Mutating a minibinder against a DUF3806 domain-containing protein

The surface that the binder covered on its target, a DUF3806 domain-containing protein, consisted of helices and a connecting loop, with a hydrophobic middle and an arginine-rich rim. The binder was a helical miniprotein of 79 residues. All structures and outcomes described here came from model predictions, and none from experiment.

Target sequence: MADNRAGEPRAEEMRARAAAFVAHVTARNRLPLDYSERSLRVVDFMVDGLRKGGADPDRARGTLVALGAYAGEVLVRRAGAVWVDCDASQRTCFGQPVAVRMPDGRVWNPLGKVRNRFETGAPEESLQLFYLRLHGRARRVAA

Starting binder sequence: MKEDAVELFLFILEKAKKLSKKKNLTPEEIRKKLKKLAKKYRKKNSSHPSKPVDFLVDIFIDAYIKHIPFLIEFFLRKR

Computed backbone of the complex, before any changes:
Amino acid sequence: MADNRAGEPRAEEMRARAAAFVAHVTARNRLPLDYSERSLRVVDFMVDGLRKGGADPDRARGTLVALGAYAGEVLVRRAGAVWVDCDASQRTCFGQPVAVRMPDGRVWNPLGKVRNRFETGAPEESLQLFYLRLHGRARRVAA
Amino acid sequence: MKEDAVELFLFILEKAKKLSKKKNLTPEEIRKKLKKLAKKYRKKNSSHPSKPVDFLVDIFIDAYIKHIPFLIEFFLRKR
């Protein structure tokens, strides 16, 4: 009997949700999620795979939330962000119940970023690129 | 010597994207090229002789070349 454990995401749950997803994915699928900035390209790949597979958004919701939790946790661990519960204005703006606040006070919506990439497939909706722009580590010279 | 799994994954991903754009390659030809490139990368970087390469290549072939919804089955079939 499978239970739907994807209740309303709360900020205090996000670290645990990311850890559970990492443990599941790395153990079963050997996909490398080590909380590094570059591992956000693995997230991009997973989102693209879900999209190319024609996943229904409602059926994929739990996995998309987990990918967003992982992406936000990378920012927490690498860029000093903190998880926050969204207030009413932020919920209207982001369409999500949780977000991360950067050290400079700006609020970022990793769950929404993942959903946008899933829905559009646009290369510019990259979780790695968004991390680099928020953290100020974007490359200035093309490789 | 240690293997950086993220770097190996990204190396293979970039090669798979380039190969998927070529019109005259069959999925099996692409698979062989990717496996050879992955082995060469690991040898150059003194990686351990682990076997995650075949799994990564299969995922890339399914996702980019065959358009098989492997990741959907994998993630949504939980429990």
């Amino acid at each position: 009997m499978a239970d739907n454990r994807a209740g309303e995401p709360r900020a205090e749950e996000m670290r645990a949700r990311a850890a559970a997803f990492v443990a599941h994915v790395t153990a079963r699928n050997r996909l490398p999620l080590d909380y590094s900035e570059r591992s956000l390209r693995v997230v991009d790949f997973m989102v693209d795979g879900l999209r190319k597979g024609g996943a229904d958004p409602d059926r994929a919701r739990g996995t998309l939330v987990a990918l967003g939790a992982y992406a936000g946790e990378v920012l927490v661990r690498r860029a000093g962000a903190v998880w926050v519960d969204c207030d009413a204005s932020q919920r209207t703006c982001f369409g999500q119940p949780v977000a991360v606040r950067m050290p400079d006070g700006r609020v970022w919506n990793p769950l929404g970023k993942v959903r946008n990439r899933f829905e559009t497939g646009a290369p510019e909706e990259s979780l790695q690129l968004f991390y680099l722009r928020l953290h100020g580590r974007a490359r200035r010279v093309a490789a | 010597m240690k293997e950086d799994a993220v770097e190996l994954f990204l190396f293979i991903l970039e090669k798979a994207k380039k190969l998927s754009k070529k019109k005259n390659l069959t999925p099996e030809e692409i698979r062989k090229k990717l496996k050879k490139l992955a082995k060469k990368y690991r040898k150059k970087n003194s990686s351990h002789p682990s076997k995650p390469v075949d799994f990564l290549v299969d995922i890339f072939i399914d996702a980019y070349i065959k358009h098989i919804p492997f990741l959907i089955e994998f993630f949504l079939r939980k429990r």

At the outset, the binder's first helix lay against target L31, P32 and the helical stretch from R38 to F45. Its third helix also met target F45, and its fourth reached target M46 and L50. Each variant was built on, and compared with, the best design so far, called the template. Mutations always refer to the binder.

1. F74H, in the fourth helix, was disfavored by the calculation. The phenylalanine had no consistent partner on the target, and the histidine only grazed target R28, while binder A5 lost its packing against target P32. These small changes did not clearly explain the result.

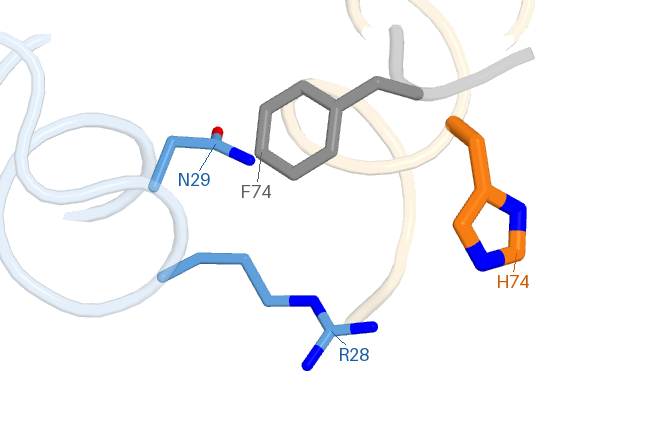
F74H near target R28 and N29, with the old side chain in gray, the new one in orange and target residues in blue. In every panel, a dashed line is a polar contact in that particular model; a bond that most other predictions lack is treated as absent in the text.

2. F55I, in the third helix, was predicted to be damaging. The phenylalanine had rested against R30 in the target's loop, and with isoleucine the binder could not be placed reliably. A flat ring can lie along an arginine side chain, and the shorter, branched isoleucine may have been a poor substitute.

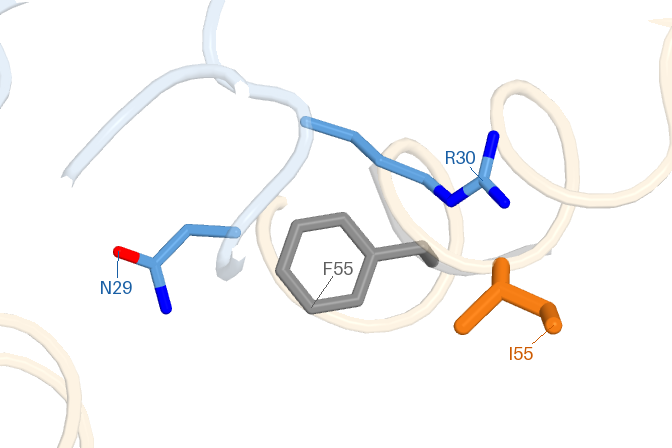
F55I beside target N29 and R30, overlaid on the template's pose.

3. The calculation disfavored Y64L, also in the third helix. The tyrosine had packed against target F45, whereas the leucine variant had no well-defined position on the target. Leucine is hydrophobic but lacks the reach and aromatic ring that probably suited this contact.

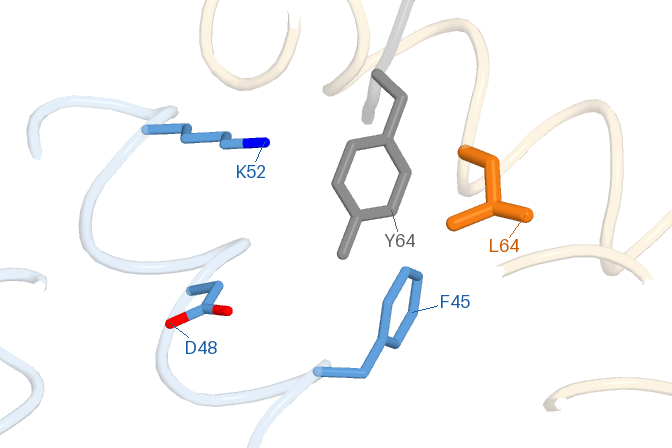
Y64L with target F45, D48 and K52, overlaid on the template's pose.

4. K17M+F74E, in the first and fourth helices, was strongly disfavored. Binder K17 had sat near the like charge of target R41, and F74 had made no lasting contact. Removing the lysine might have eased repulsion, yet the modelled complex became uncertain. The old contacts did not account for this, and neither mutation could be blamed separately.

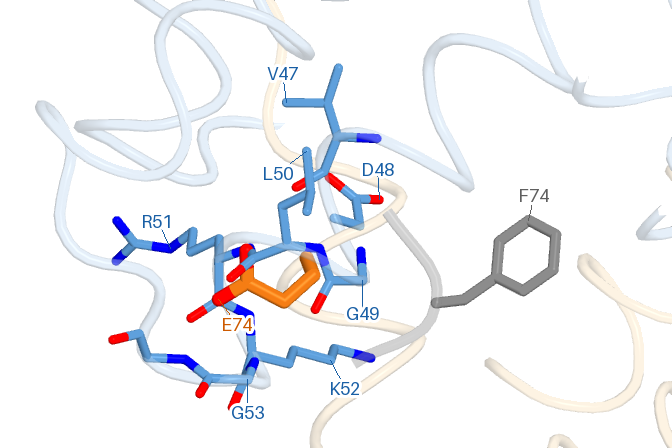
F74E with target V47 through G54, overlaid on the template's pose.

5. E14Y, in the first helix, was predicted to be damaging. The glutamate had formed a salt bridge with target R41, and no dependable arrangement emerged with tyrosine. Losing a negative charge opposite the arginine was a plausible cause.

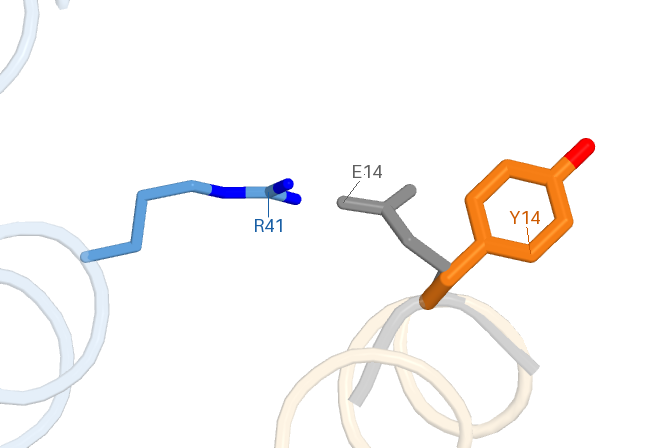
E14Y and target R41.

6. V6K+P52F was heavily disfavored by the calculation. V6, in the first helix, had nestled among target P32, R38 and S39, while P52, in a binder loop, had only brushed target R30. The variant's placement was unreliable. A long, positive lysine seemed ill suited to a close fit beside an arginine, although replacing the proline could also have disturbed the loop.

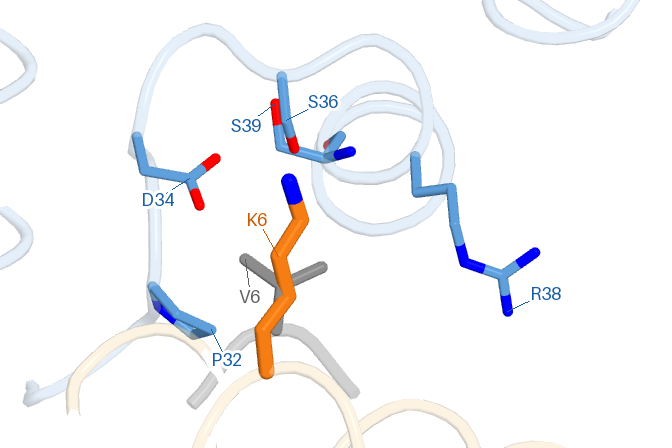
V6K among target P32, D34, S36, R38 and S39, overlaid on the template's pose.

7. E7D, in the first helix, was predicted to be tolerated, with no clear change. The shorter aspartate kept the salt bridge to target R38 but gave up the glutamate's packing against it, and binder L76 gained contact with target A60. Charge apparently mattered more than length here. The starting design remained the template.

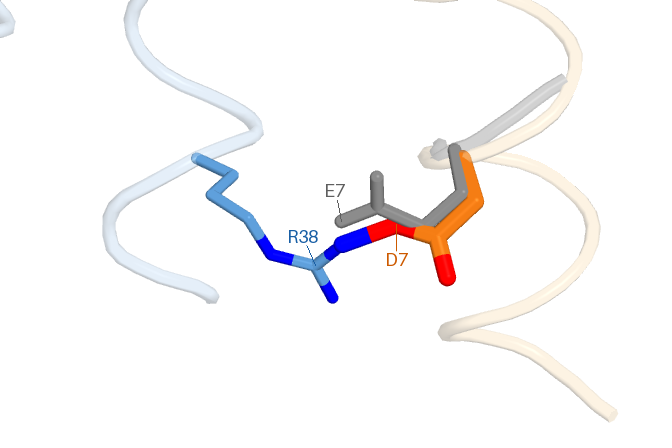
E7D and target R38.

8. L13H+K78D was favored by the calculation. In the first helix, histidine packed against target F45 as leucine had. Near the binder's C-terminus, K78 had grazed target H24, whereas D78 found no regular partner. Binder F55 also gained packing against target L31. An aromatic ring beside target F45 could have helped, as could a more negative tail near a basic surface, but the effects were not separated. Both mutations entered the template.

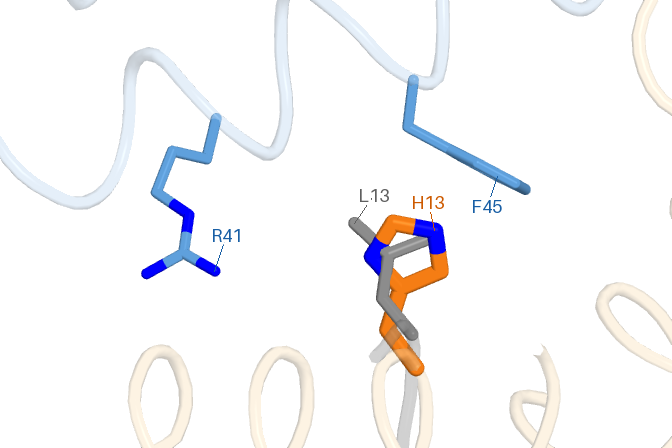
L13H with target R41 and F45.

9. A5R, in the first helix, was predicted to be advantageous. Arginine preserved the alanine's packing against target P32 and added a hydrogen bond to the backbone of target N29, while binder F74 gained contact with target V25. The long side chain probably helped by carrying a hydrogen-bond donor to the target's loop. R5 was carried forward.

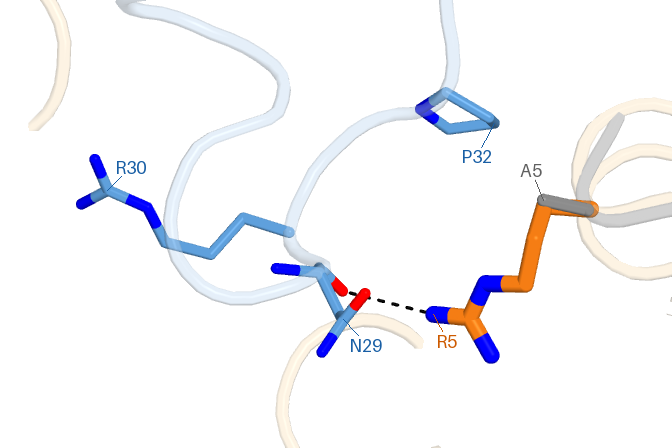
A5R with target N29, R30 and P32.

10. The calculation disfavored F55W. Phenylalanine had by now covered both target R30 and L31, but tryptophan kept only R30. Binder F70 gained contact with target F45, while binder L71 and I72 lost their packing against target F45 and L50, respectively. The larger ring may have altered how the rest of the binder sat.

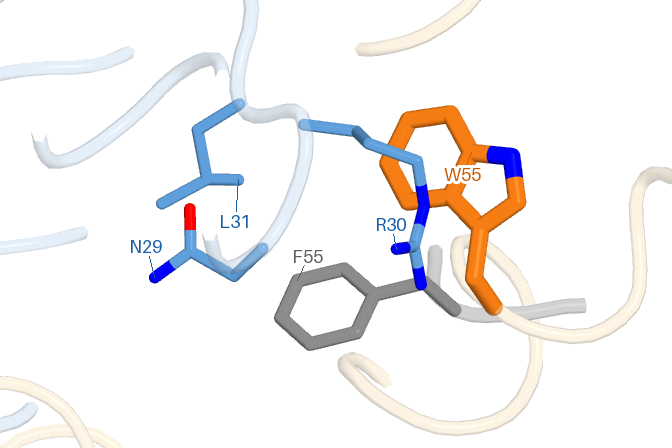
F55W beside target N29, R30 and L31.

11. F75M, in the fourth helix, was tolerated in the prediction, with neither clear gain nor loss. In the template, the ring lay against target F21, M46, L50 and T63, and methionine retained all but F21. Binder F74 gained a backbone hydrogen bond to target H24, and binder L76 gained packing against target L50 and T63. A flexible hydrophobic side chain seemed adequate, but the template kept F75.

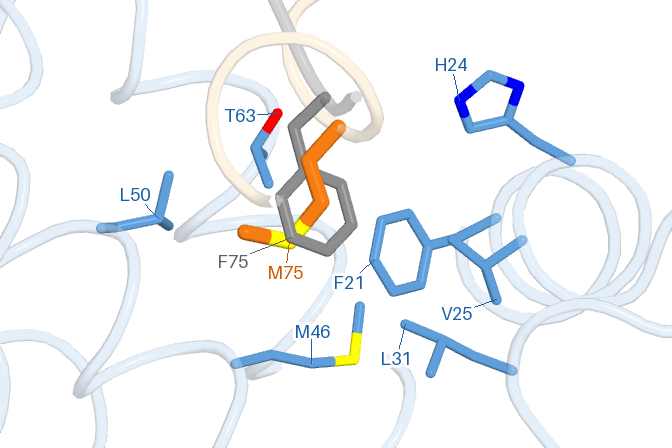
F75M among target F21, M46, L50, T63 and neighboring residues.

12. F55E was predicted to be damaging. Packing against target R30 and L31 dwindled to a glancing contact with R30, although binder L76 picked up target A60. Despite its opposite charge, glutamate formed no salt bridge with the arginine. Taken with the isoleucine and tryptophan variants, this suggested a preference for a ring of phenylalanine's size.

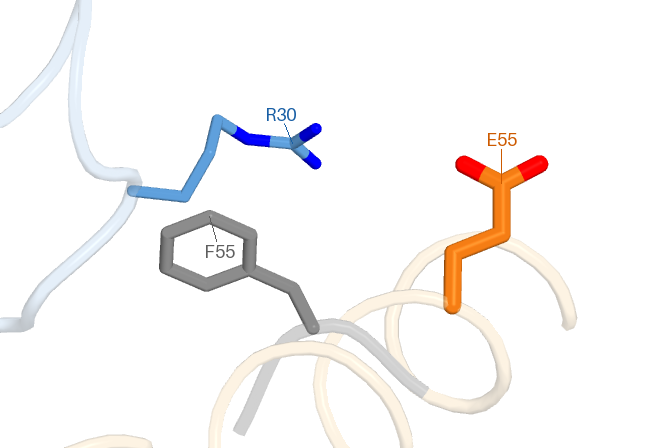
F55E and target R30, with the template overlaid on the variant's pose.

13. L56E, in the third helix, was strongly disfavored. Leucine had made only light contact with target R30 and L31, and glutamate merely skimmed R30. Binder R5 gained a hydrogen bond to the backbone of target R30, but binder L71 lost target F45. Such modest changes hardly explained so large an effect. The new charge may have upset the binder's own packing.

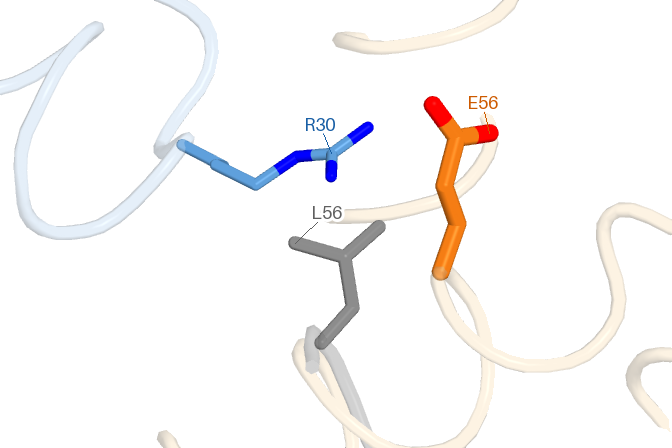
L56E and target R30, with the template overlaid on the variant's pose.

14. L10M+I72L was disfavored by the calculation. In the first helix, L10 had packed against target R38 and R41, and methionine kept only R41. In the fourth, I72 had met target L50, G53 and A55, and leucine lost G53. Both replacements were hydrophobic, so shape probably mattered, though the cost could not be assigned to either one.

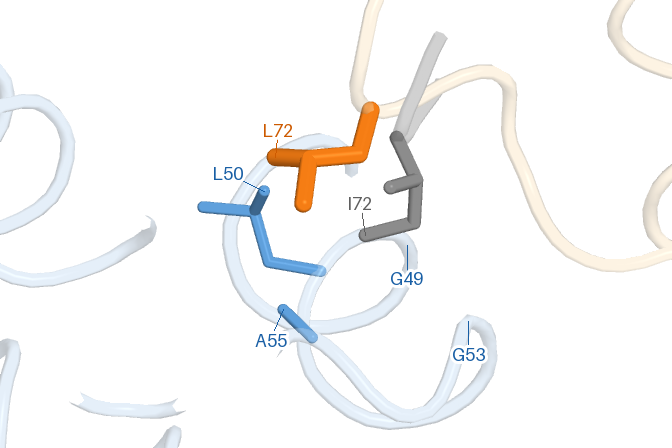
I72L with target G49, L50, G53 and A55.

15. F9H, in the first helix, was predicted to be severely damaging. Phenylalanine had spanned L31 and P32 in the target's loop and V42 and F45 in the adjoining helix. With histidine, the prediction settled on no trustworthy complex. The smaller, polar ring was probably a poor match for these wholly nonpolar neighbors.

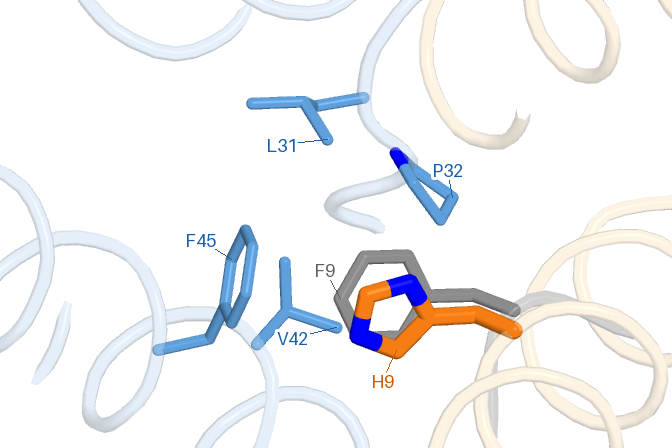
F9H among target L31, P32, V42 and F45, overlaid on the template's pose.

16. The calculation strongly disfavored E14T+F60E. Binder E14 had paired with target R41, and F60, in the third helix, had packed against target F45. With both replaced, the binder's position became uncertain. Burying a carboxylate against an aromatic patch is usually costly, but E14Y had already suggested that the salt bridge mattered, so either mutation or both could have contributed.

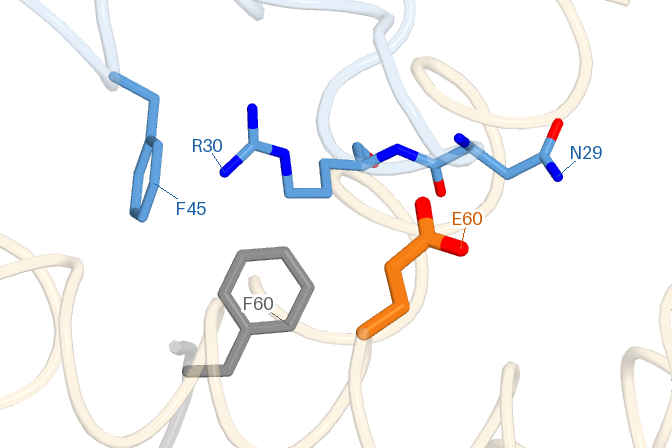
F60E with target N29, R30 and F45, overlaid on the template's pose.

17. Y64F+L71Y, in the third and fourth helices, was predicted to be damaging. In the template, Y64 had lightly touched target F45, and L71 had packed against target F45, M46 and G49. The binder shifted, and neither new side chain held a persistent contact. Binder F70 reached target K52, but binder I72, F74 and F75 lost target G53, V25 and M46, respectively. The move appeared to cost more packing than it supplied.

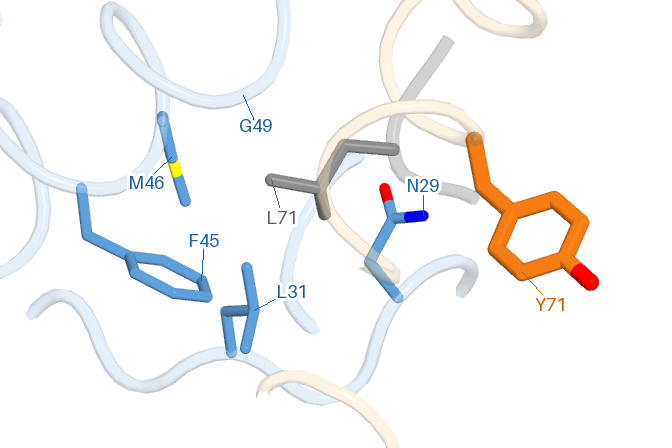
L71Y in the Y64F+L71Y variant, with target N29, L31, F45, M46 and G49.

18. L71Y alone was favored by the calculation and joined the template. Tyrosine kept the leucine's contacts with target F45 and G49, though not M46, and the binder again shifted. Binder I72 traded target G53 for M46 and G49, and binder F70 took over target G53. Binder F74 and F75 lost target V25 and F21, respectively. The missing side chain at target G49 may have left room for a broad ring. Comparison with the preceding variant implicated Y64F there: with Y71 present, the Y64 hydroxyl apparently mattered, though no hydrogen bond to the target explained why.

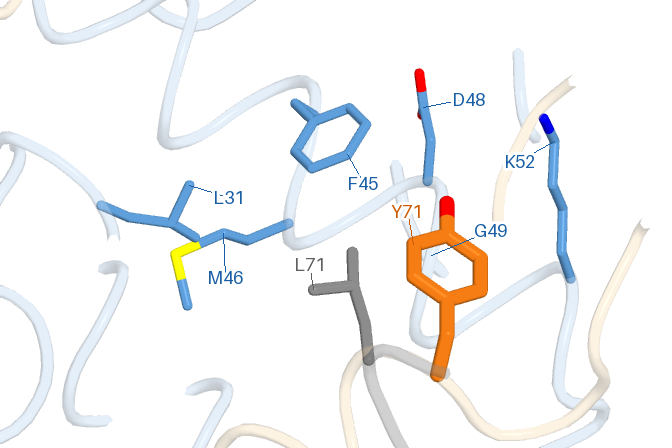
L71Y with target F45, M46, G49 and neighboring residues.

19. A63F, in the third helix, was predicted to be highly damaging. The alanine's methyl group had sat against target F45, and the phenylalanine variant could not be positioned with confidence. Most likely there was no room for a ring among the binder side chains already gathered there.

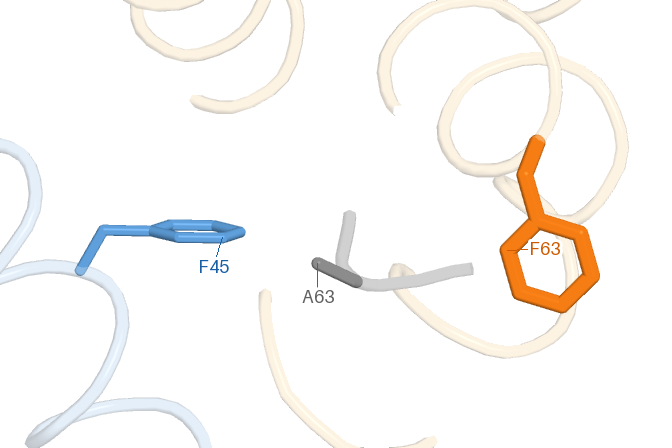
A63F and target F45, overlaid on the template's pose.

The best design overall was variant 18, which carried A5R+L13H+L71Y+K78D. The calculation strongly favored it over the starting design and modelled its interface with confidence.

Final binder sequence: MKEDRVELFLFIHEKAKKLSKKKNLTPEEIRKKLKKLAKKYRKKNSSHPSKPVDFLVDIFIDAYIKHIPFYIEFFLRDR

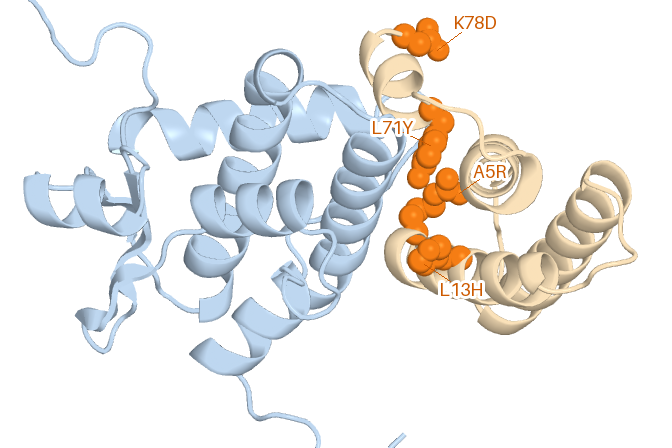
The whole final complex, with the target in pale blue, the binder in pale orange and the side chains that differ from the start as orange spheres.

Above all, the predictions favored a closely fitted hydrophobic surround for target F45, supplied in the final design by binder F9, I59, F60, A63, Y64 and Y71. They preferred a nonpolar ring at binder position 9, a small side chain at 63, and tyrosines at 64 and 71 together. Binder I72 and F75 extended the packing over target M46 and its neighbors, with methionine tolerated at 75.

Along the rim, the predictions favored phenylalanine at binder position 55 against target R30 and L31, and arginine at 5, reaching the backbone of target N29. Binder V6 and L10 provided aliphatic packing against target R38, and either acid at position 7 supplied a salt bridge to it. In the final model, binder E73 and D78 also paired with target R59 and R28, respectively, though neither pairing was tested alone. Both variants that replaced binder E14 were disfavored, but its salt bridge was absent from the final model.

The changes to avoid, as far as the predictions went, were polarity at binder position 9, bulk at 63, and negative charge at 55 or 56. Charges at 6, 60 and 74 were also suspect, but appeared only alongside other mutations. Even similar side chains were often not interchangeable, so the predictions favored matching shape as well as chemistry.